# Fitting a minibinder to a protein acetyllysine N-acetyltransferase

The binder covers a surface made largely of loops, bordered by helices, where hydrophobic side chains lie among exposed backbone groups and charged residues. This surface belongs to a protein acetyllysine N-acetyltransferase from the Terrabacteria group.

Target sequence: MVISDPVEAAEELARAMRGRRTLAITGAGVSTDSGLPDYRGQGTTEKPSITYDMFVADPMWQRWVWQRNHETWRQFEALKPSGAHVAIARLEEAGAVTGVATQNIDGLHTKAGSRSVWELHGSFARVHCLDCGARFPRGEYAAYLEALNPGWPQYDRDPAVLATADRAEAEASTFRVAPCPVCGGLVKPDVVFFGESLPTSMGDAMGAARDCEVALVAGSSLVVSTGMWIVRQAYAAGATLAIINYGPTAADPLADIRIDAGVSPTLSALADLL

Starting binder, a helical design of 72 residues: DYEDVYMFIMYNIARYVEMNYDEPISEEKEEEIYDLVEDSVEDAYNKGLVKNKEEKKKLTEELIEEIKEILQ

Predicted starting complex, target first:
Amino acid sequence: MVISDPVEAAEELARAMRGRRTLAITGAGVSTDSGLPDYRGQGTTEKPSITYDMFVADPMWQRWVWQRNHETWRQFEALKPSGAHVAIARLEEAGAVTGVATQNIDGLHTKAGSRSVWELHGSFARVHCLDCGARFPRGEYAAYLEALNPGWPQYDRDPAVLATADRAEAEASTFRVAPCPVCGGLVKPDVVFFGESLPTSMGDAMGAARDCEVALVAGSSLVVSTGMWIVRQAYAAGATLAIINYGPTAADPLADIRIDAGVSPTLSALADLL
Amino acid sequence: DYEDVYMFIMYNIARYVEMNYDEPISEEKEEEIYDLVEDSVEDAYNKGLVKNKEEKKKLTEELIEEIKEILQ
């Protein structure tokens, strides 16, 4: 049965979740209220991806990736958590949610106060050195990039496009990449690239899925997605599946509770009850 | 083993689809994609054709070309 009223939905969710371990699984729909632009598939042709091997092997692609990353940083840094992010953090603090596995790279669950966060695709908010393993916040690295590229423009675009290849622009790029401040080596965004090995967060999320009694999907269609792998693992382990998504999802046939309503108002009402 | 191979390939396919498509995919097309990937990976694995990272990447790229046709 599909519930379309946020208050009714919150009551049904609370009944399913009370006294049980719940894993939250989130996608782009929890970030819509935060103002992140979505450039995916809007009347565009296929966009090739920069692969991990391309980035590691070729300074041209290193410059291109970091140029695109730099150009979106200020917009990304300014994002604020949505009501959904806040509600999930409140649910964790109350003991109702054990953690969140997210398809999103925006870092907004952590910004909202969530402590157990498994970022399935990595994070735009962190970087690491491929040579020495040093890890640090993206904002710290931003200062180095700004010093090398004074006045370089910023754009309002989805950081998820940062791995999109444009060979002609990459060849023309004069962007300067900052070396690792510890060892001088190659710094990479913590965002997972095409062809890269699965992040440890994926394995950790799969483990959390095996342990949960309720899997709560919020703001993801789950269509050919890493979130669907987490859902399948929880379902195979016998978890109750609840889905909050405006519009259909790939896991609708498996849902015990299906909510076709706004993610933020539903989760906020739920957090008030638990 | 087979599960590790499948996870690598499917993870990269899911990343590709999510990065390049934002429209709802019908249940029929989604089933077609999962069937394609499962059949292809099982066949390649049983024939010893996905033993290293480069071979897994190659199969992934081939599957993506077929998936583009499904998603048209």

Binder helix 1 supplies most of the starting interface, meeting target H121, F194, L198, V224 and W229, while helix 3 also rests against target F194. All structures and outcomes here are computed predictions, not measurements. Each step makes one or more swaps in the current lead, the best design so far, and is judged against it.

## V17→A/Y34→F

What happens when V17 in helix 1 shrinks to alanine and Y34 in helix 2 becomes phenylalanine?

Computed binding stays about level. A17 still reaches target V224, and F34 settles against target R232, which the tyrosine only grazed. Helix 1 gains contacts too, but they bring no net advantage, so the starting design remains the current lead.

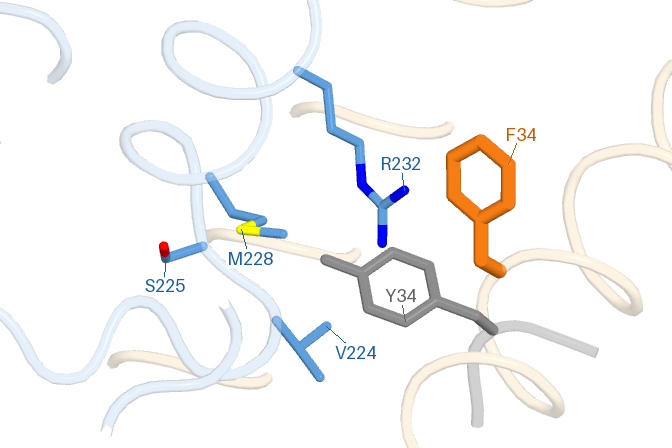
Y34→F is shown with the old side chain in gray, the new one in orange and target V224, S225, M228 and R232 in blue. Only one of the repeated predictions is pictured each time, with dashes for its possible hydrogen bonds; some don't hold up in repeat predictions, and the text doesn't count them.

## A14→P/E27→I

How does the binder fare with proline at 14 in helix 1 and isoleucine at 27 in helix 2?

The pair is predicted to impair binding and is dropped. A14 lay against target S225 and E27 brushed target P253, but the variant cannot be placed reliably on the target. Proline lacks the backbone NH that a helix needs, making it a plausible cause, though the swaps are not tested separately.

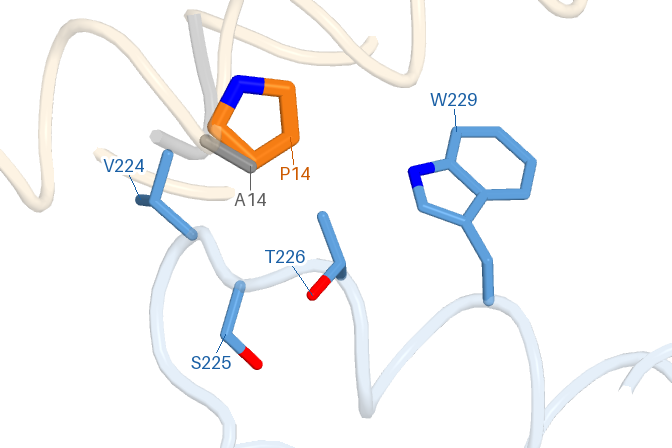
A14→P is shown with target V224, S225, T226 and W229.

## E30→V

Does replacing the glutamate at 30 in helix 2 with valine make a difference?

By the score, hardly any. E30 skimmed target L222, V223, V224 and A250, whereas V30 packs against target V224. Pairing two valines is chemically reasonable, but the current lead stays.

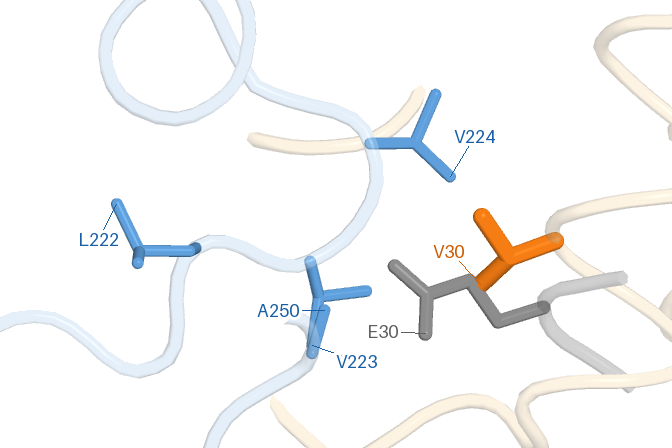
E30→V appears beside target L222, V223, V224 and A250.

## E23→D

What follows from shortening the binder's loop residue E23 to aspartate?

Predicted binding is essentially unchanged. Both side chains are negative and neither keeps a steady hold on the target, so there seems little to alter. The swap is not kept.

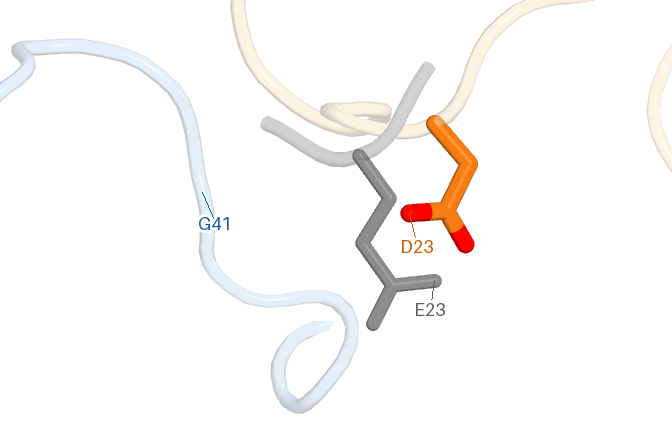
E23→D is drawn with target G41.

## I13→V/K51→G

How do valine at 13 in helix 1 and glycine at loop position 51 affect the design?

It is expected to bind about as well as before. Neither position engages the target consistently, before or after. Binder Y11 picks up target M202, but the current lead stands.

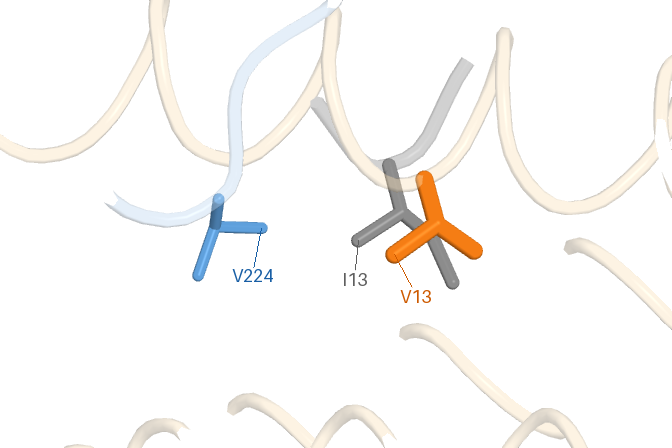
I13→V is shown with target V224.

## Y16→W/E30→V

What if tryptophan at 16 in helix 1 accompanies valine at 30?

Computed binding barely moves, and neither swap is kept. Y16 hydrogen-bonded to target E46, while W16 finds no lasting partner and V30 only grazes target A250. Binder E18 gains a hydrogen bond to the backbone of target T226, so the lost bond may be either dispensable or offset.

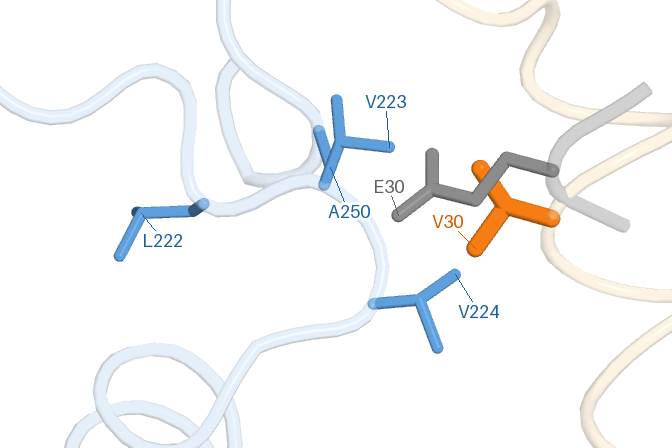
E30→V, from this pair, is drawn with target L222, V223, V224 and A250.

## Y11→Q

What comes of exchanging the tyrosine at 11 in helix 1 for glutamine?

The variant is expected to be a weaker binder and is set aside. Y11 hydrogen-bonded to the backbone of target L120 and nestled among target H121, V192, L198, P199 and T226. With Q11, no dependable bound arrangement emerges. Glutamine can form hydrogen bonds, but probably cannot fill this largely hydrophobic pocket as a ring does.

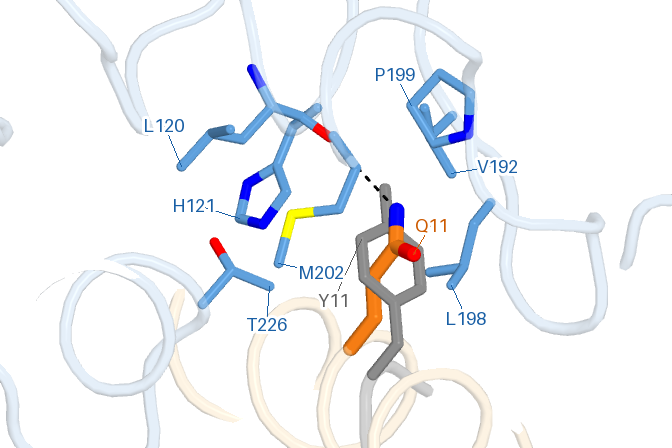
Y11→Q is shown among target L120, H121, V192, L198, P199, M202 and T226.

## Y16→K

How does lysine compare with tyrosine at binder position 16?

The two are about equal by the score, so the current lead stays. Despite its opposite charge, K16 makes only glancing contact with target E46, the tyrosine's hydrogen-bond partner. Binder R15 loses its hydrogen bond to target H121, while binder E18 gains one to the backbone of target T226. Together with the tryptophan result, this suggests a tolerant position.

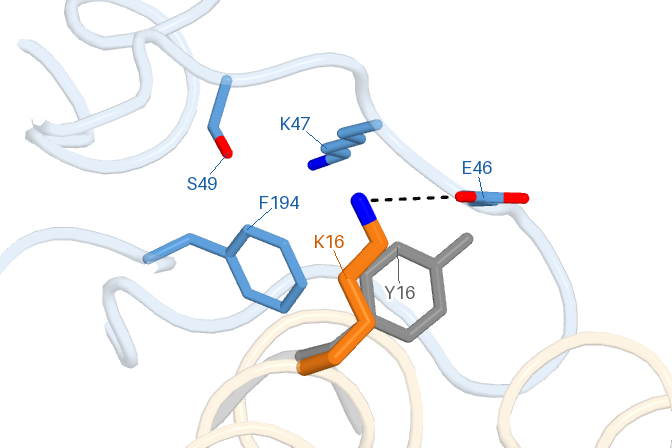
Y16→K appears with target E46, K47, S49 and F194.

## R15→L/Y34→F

What is the effect of leucine at 15 in helix 1 together with phenylalanine at 34?

Predicted binding holds steady. L15 gives up the arginine's hydrogen bonds to target H121 and the backbone of target V192, but lies against target H121 and F194. F34 again meets target R232. Nonpolar packing may compensate for the lost bonds. Neither swap is carried forward.

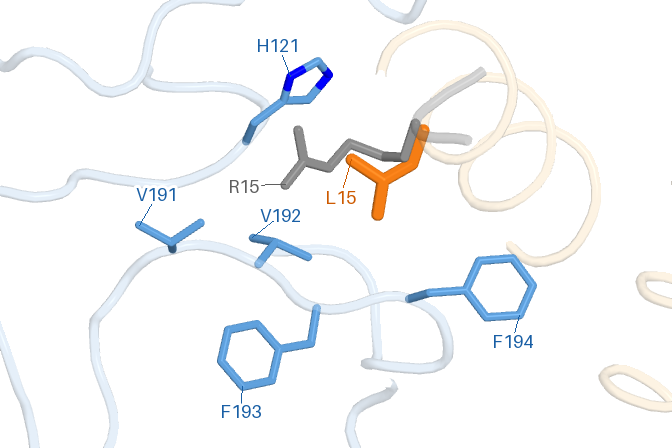
R15→L is drawn with target H121, V191, V192, F193 and F194.

## A14→L

What happens when the alanine at 14 in helix 1 becomes leucine?

Computed binding goes up sharply, and this design becomes the current lead. Alanine reached only target S225, whereas leucine spans target V224, S225, T226 and W229. It probably fills space that the methyl group left empty, while also suiting a helix. Nearby, binder N12 adds a hydrogen bond to the backbone of target E196.

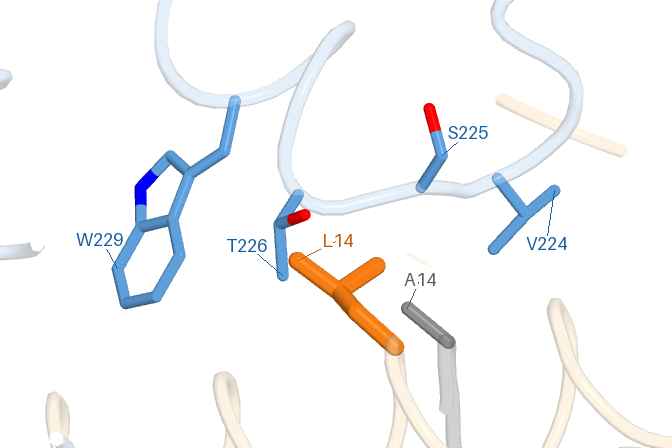
A14→L is shown with target V224, S225, T226 and W229.

## I13→V/Y34→F

With L14 in place, what do valine at 13 and phenylalanine at 34 do?

They are predicted to improve binding greatly, and both join the current lead. Position 13 still has no steady partner. Y34 rested on target R232 alone, while F34 also reaches target M228 and W229, so losing the hydroxyl may let the ring settle onto this nonpolar patch. Both swaps appeared earlier in pairs that changed little. The gain could therefore depend on L14 or on their combination, and neither can take sole credit.

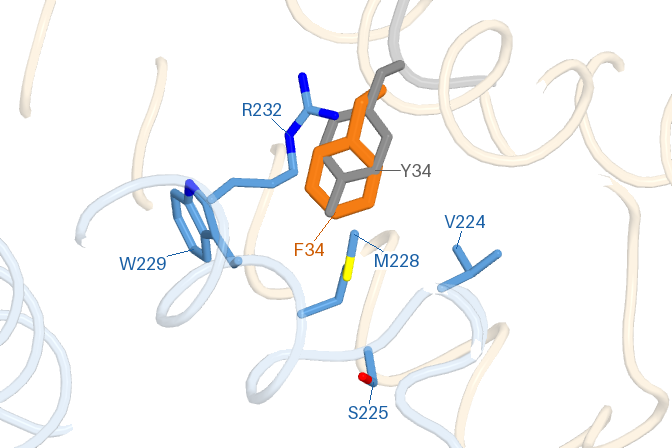
Y34→F appears with target V224, S225, M228, W229 and R232.

## E61→L

Does leucine in place of E61 in helix 3 change the picture?

The design is about even by the score and is not adopted. L61 reaches target F194, where glutamate had no stable contact, while binder Y21 loses touch with target G43. An added hydrophobic contact does not guarantee a predicted gain.

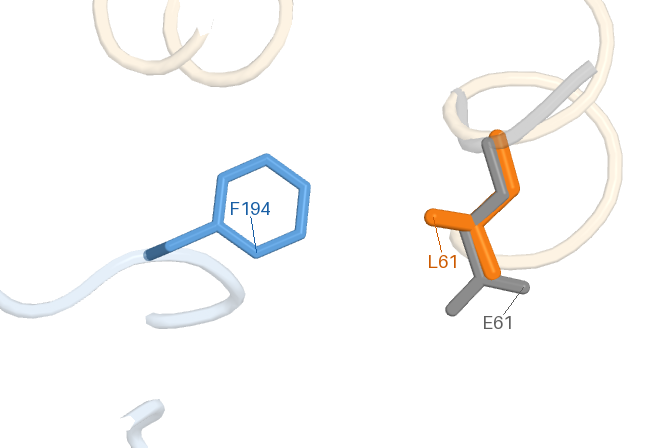
E61→L is drawn with target F194.

## I25→P

How does the binder respond to proline at loop position 25?

Computed binding goes down, so isoleucine stays. I25 only brushed target V223 and V224, whereas P25 presses on target V224 and binder P24 on target V223. Binder Y21 loses target G43, but that also happened in the previous step at no evident cost. The contacts do not explain the decline, though consecutive prolines may constrain the loop unfavorably.

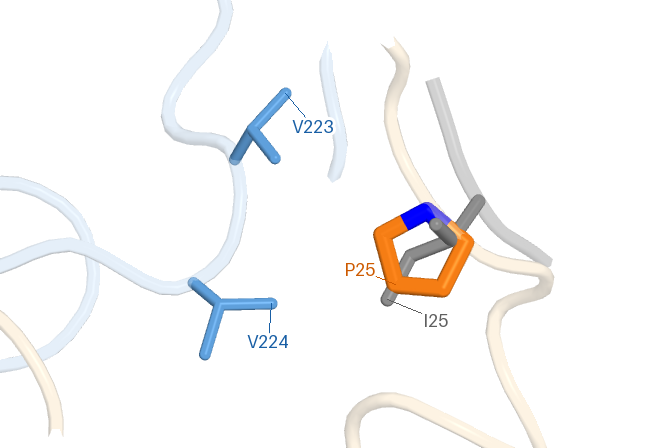
I25→P is shown beside target V223 and V224.

## V17→I/I33→E

What results from isoleucine at 17 in helix 1 and glutamate at 33 in helix 2?

This design is far inferior by the score and is discarded. V17 and I33 both lay against target V224; I17 keeps that contact, but E33 does not. The binder shifts, with its Y6 leaving target W229 and its N12 losing its packing against target F194 and G195. Putting a charge in a hydrophobic contact is the likelier cause, although the bulkier I17 may contribute.

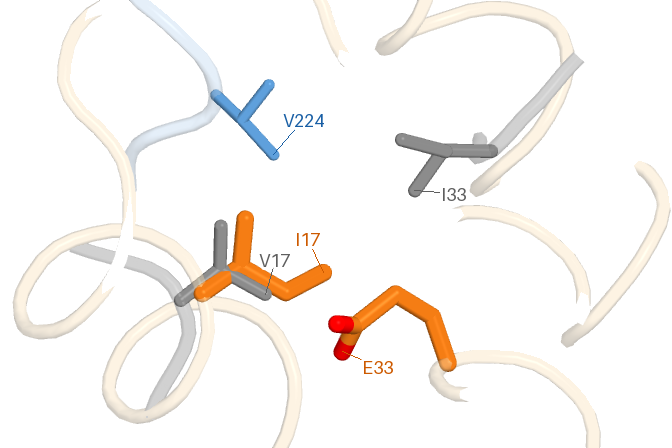
V17→I/I33→E is drawn with target V224.

## E27→F

What does phenylalanine do in place of E27 in helix 2?

The variant is expected to be a stronger binder and becomes the current lead. Glutamate rested on target P253, while the ring covers both target P253 and L254, nonpolar residues that plausibly suit it better than a carboxylate. Binder E30 also gains contact with target V223, and binder Y21 loses target G43.

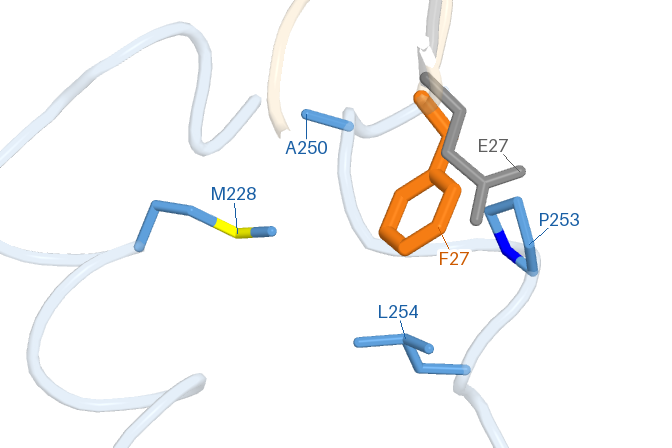
E27→F appears with target M228, A250, P253 and L254.

## M10→W

How does tryptophan compare with methionine at 10 in helix 1?

It is predicted to impair binding severely, so methionine stays. Either residue contacts target W229, but with W10, binder F34 loses target M228 and W229, and binder E30 loses target V223. The rigid indole probably crowds a site that accommodates flexible methionine, holding helix 2 away.

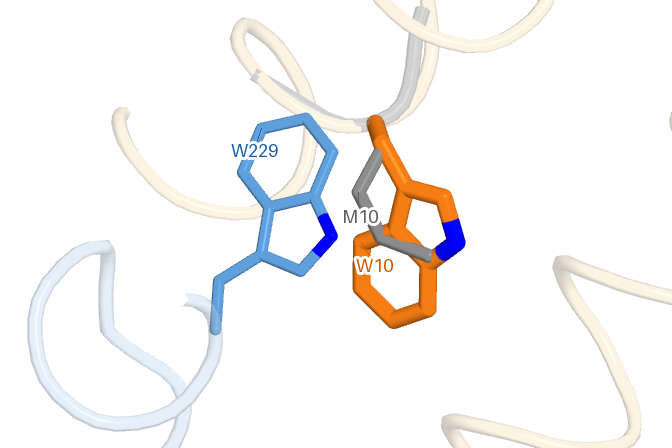
M10→W is shown with target W229.

## Y6→F

What happens when Y6 in helix 1 loses its hydroxyl to become phenylalanine?

Computed binding is much the same, and the swap is not kept. F6 only skims target W229, on which the tyrosine rested. Binder Y11 also loses that partner, while binder I25 gains target V223. Close packing at position 6 therefore seems not to be essential.

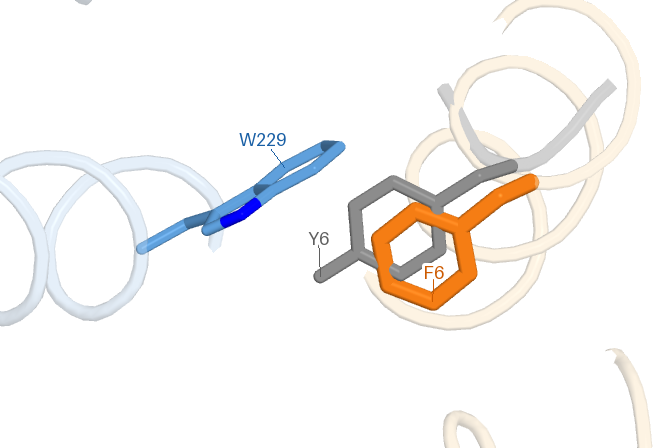
Y6→F is drawn with target W229.

## I13→V/A14→L/E27→F/Y34→F

The best design overall carries these four swaps. Its interface is modelled with confidence, and it is expected to be a far stronger binder than the starting design.

Final sequence: DYEDVYMFIMYNVLRYVEMNYDEPISFEKEEEIFDLVEDSVEDAYNKGLVKNKEEKKKLTEELIEEIKEILQ

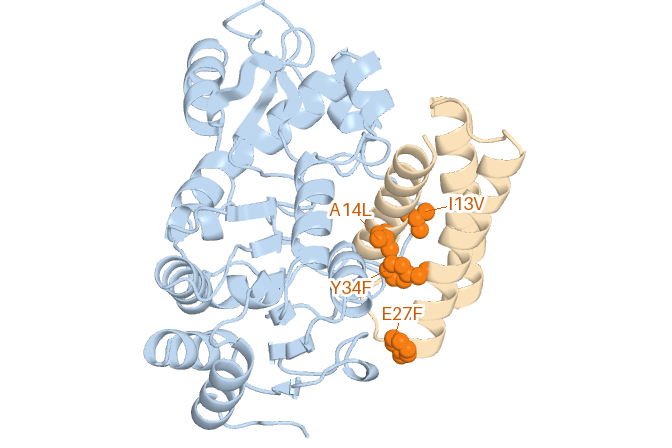
The whole final complex shows the target in pale blue and the binder in pale orange, with the side chains of I13→V/A14→L/E27→F/Y34→F as orange spheres.

## What this target wants from a binder

The predictions favor an interface built on binder helix 1. Tyrosine at 11 fills the pocket around target V192, L198 and P199 and bonds to the backbone of target L120. Leucine at 14, the largest gain from a lone swap, covers target V224, S225, T226 and W229, and flexible methionine at 10 fits beside that same tryptophan.

On helix 2, they favor nonpolar side chains: phenylalanine at 27 against target P253 and L254 and, on the evidence of paired swaps, isoleucine at 33 against target V224 and phenylalanine at 34 against target M228, W229 and R232. Valine at 13 accompanies F34, with its own contribution unresolved. Binder E31 and E38 form salt bridges with target R232, and binder T60 and I64 cover target F194, though no swap tests these contacts. Binder positions 6, 15, 16, 23, 30 and 61 tolerate the replacements tried.

The predictions argue against trading the ring at 11 for a smaller polar side chain, adding a bulky ring at 10 or placing proline at 25. Proline at 14 and a negative charge at 33 are probably also best avoided, although each appears only alongside another swap.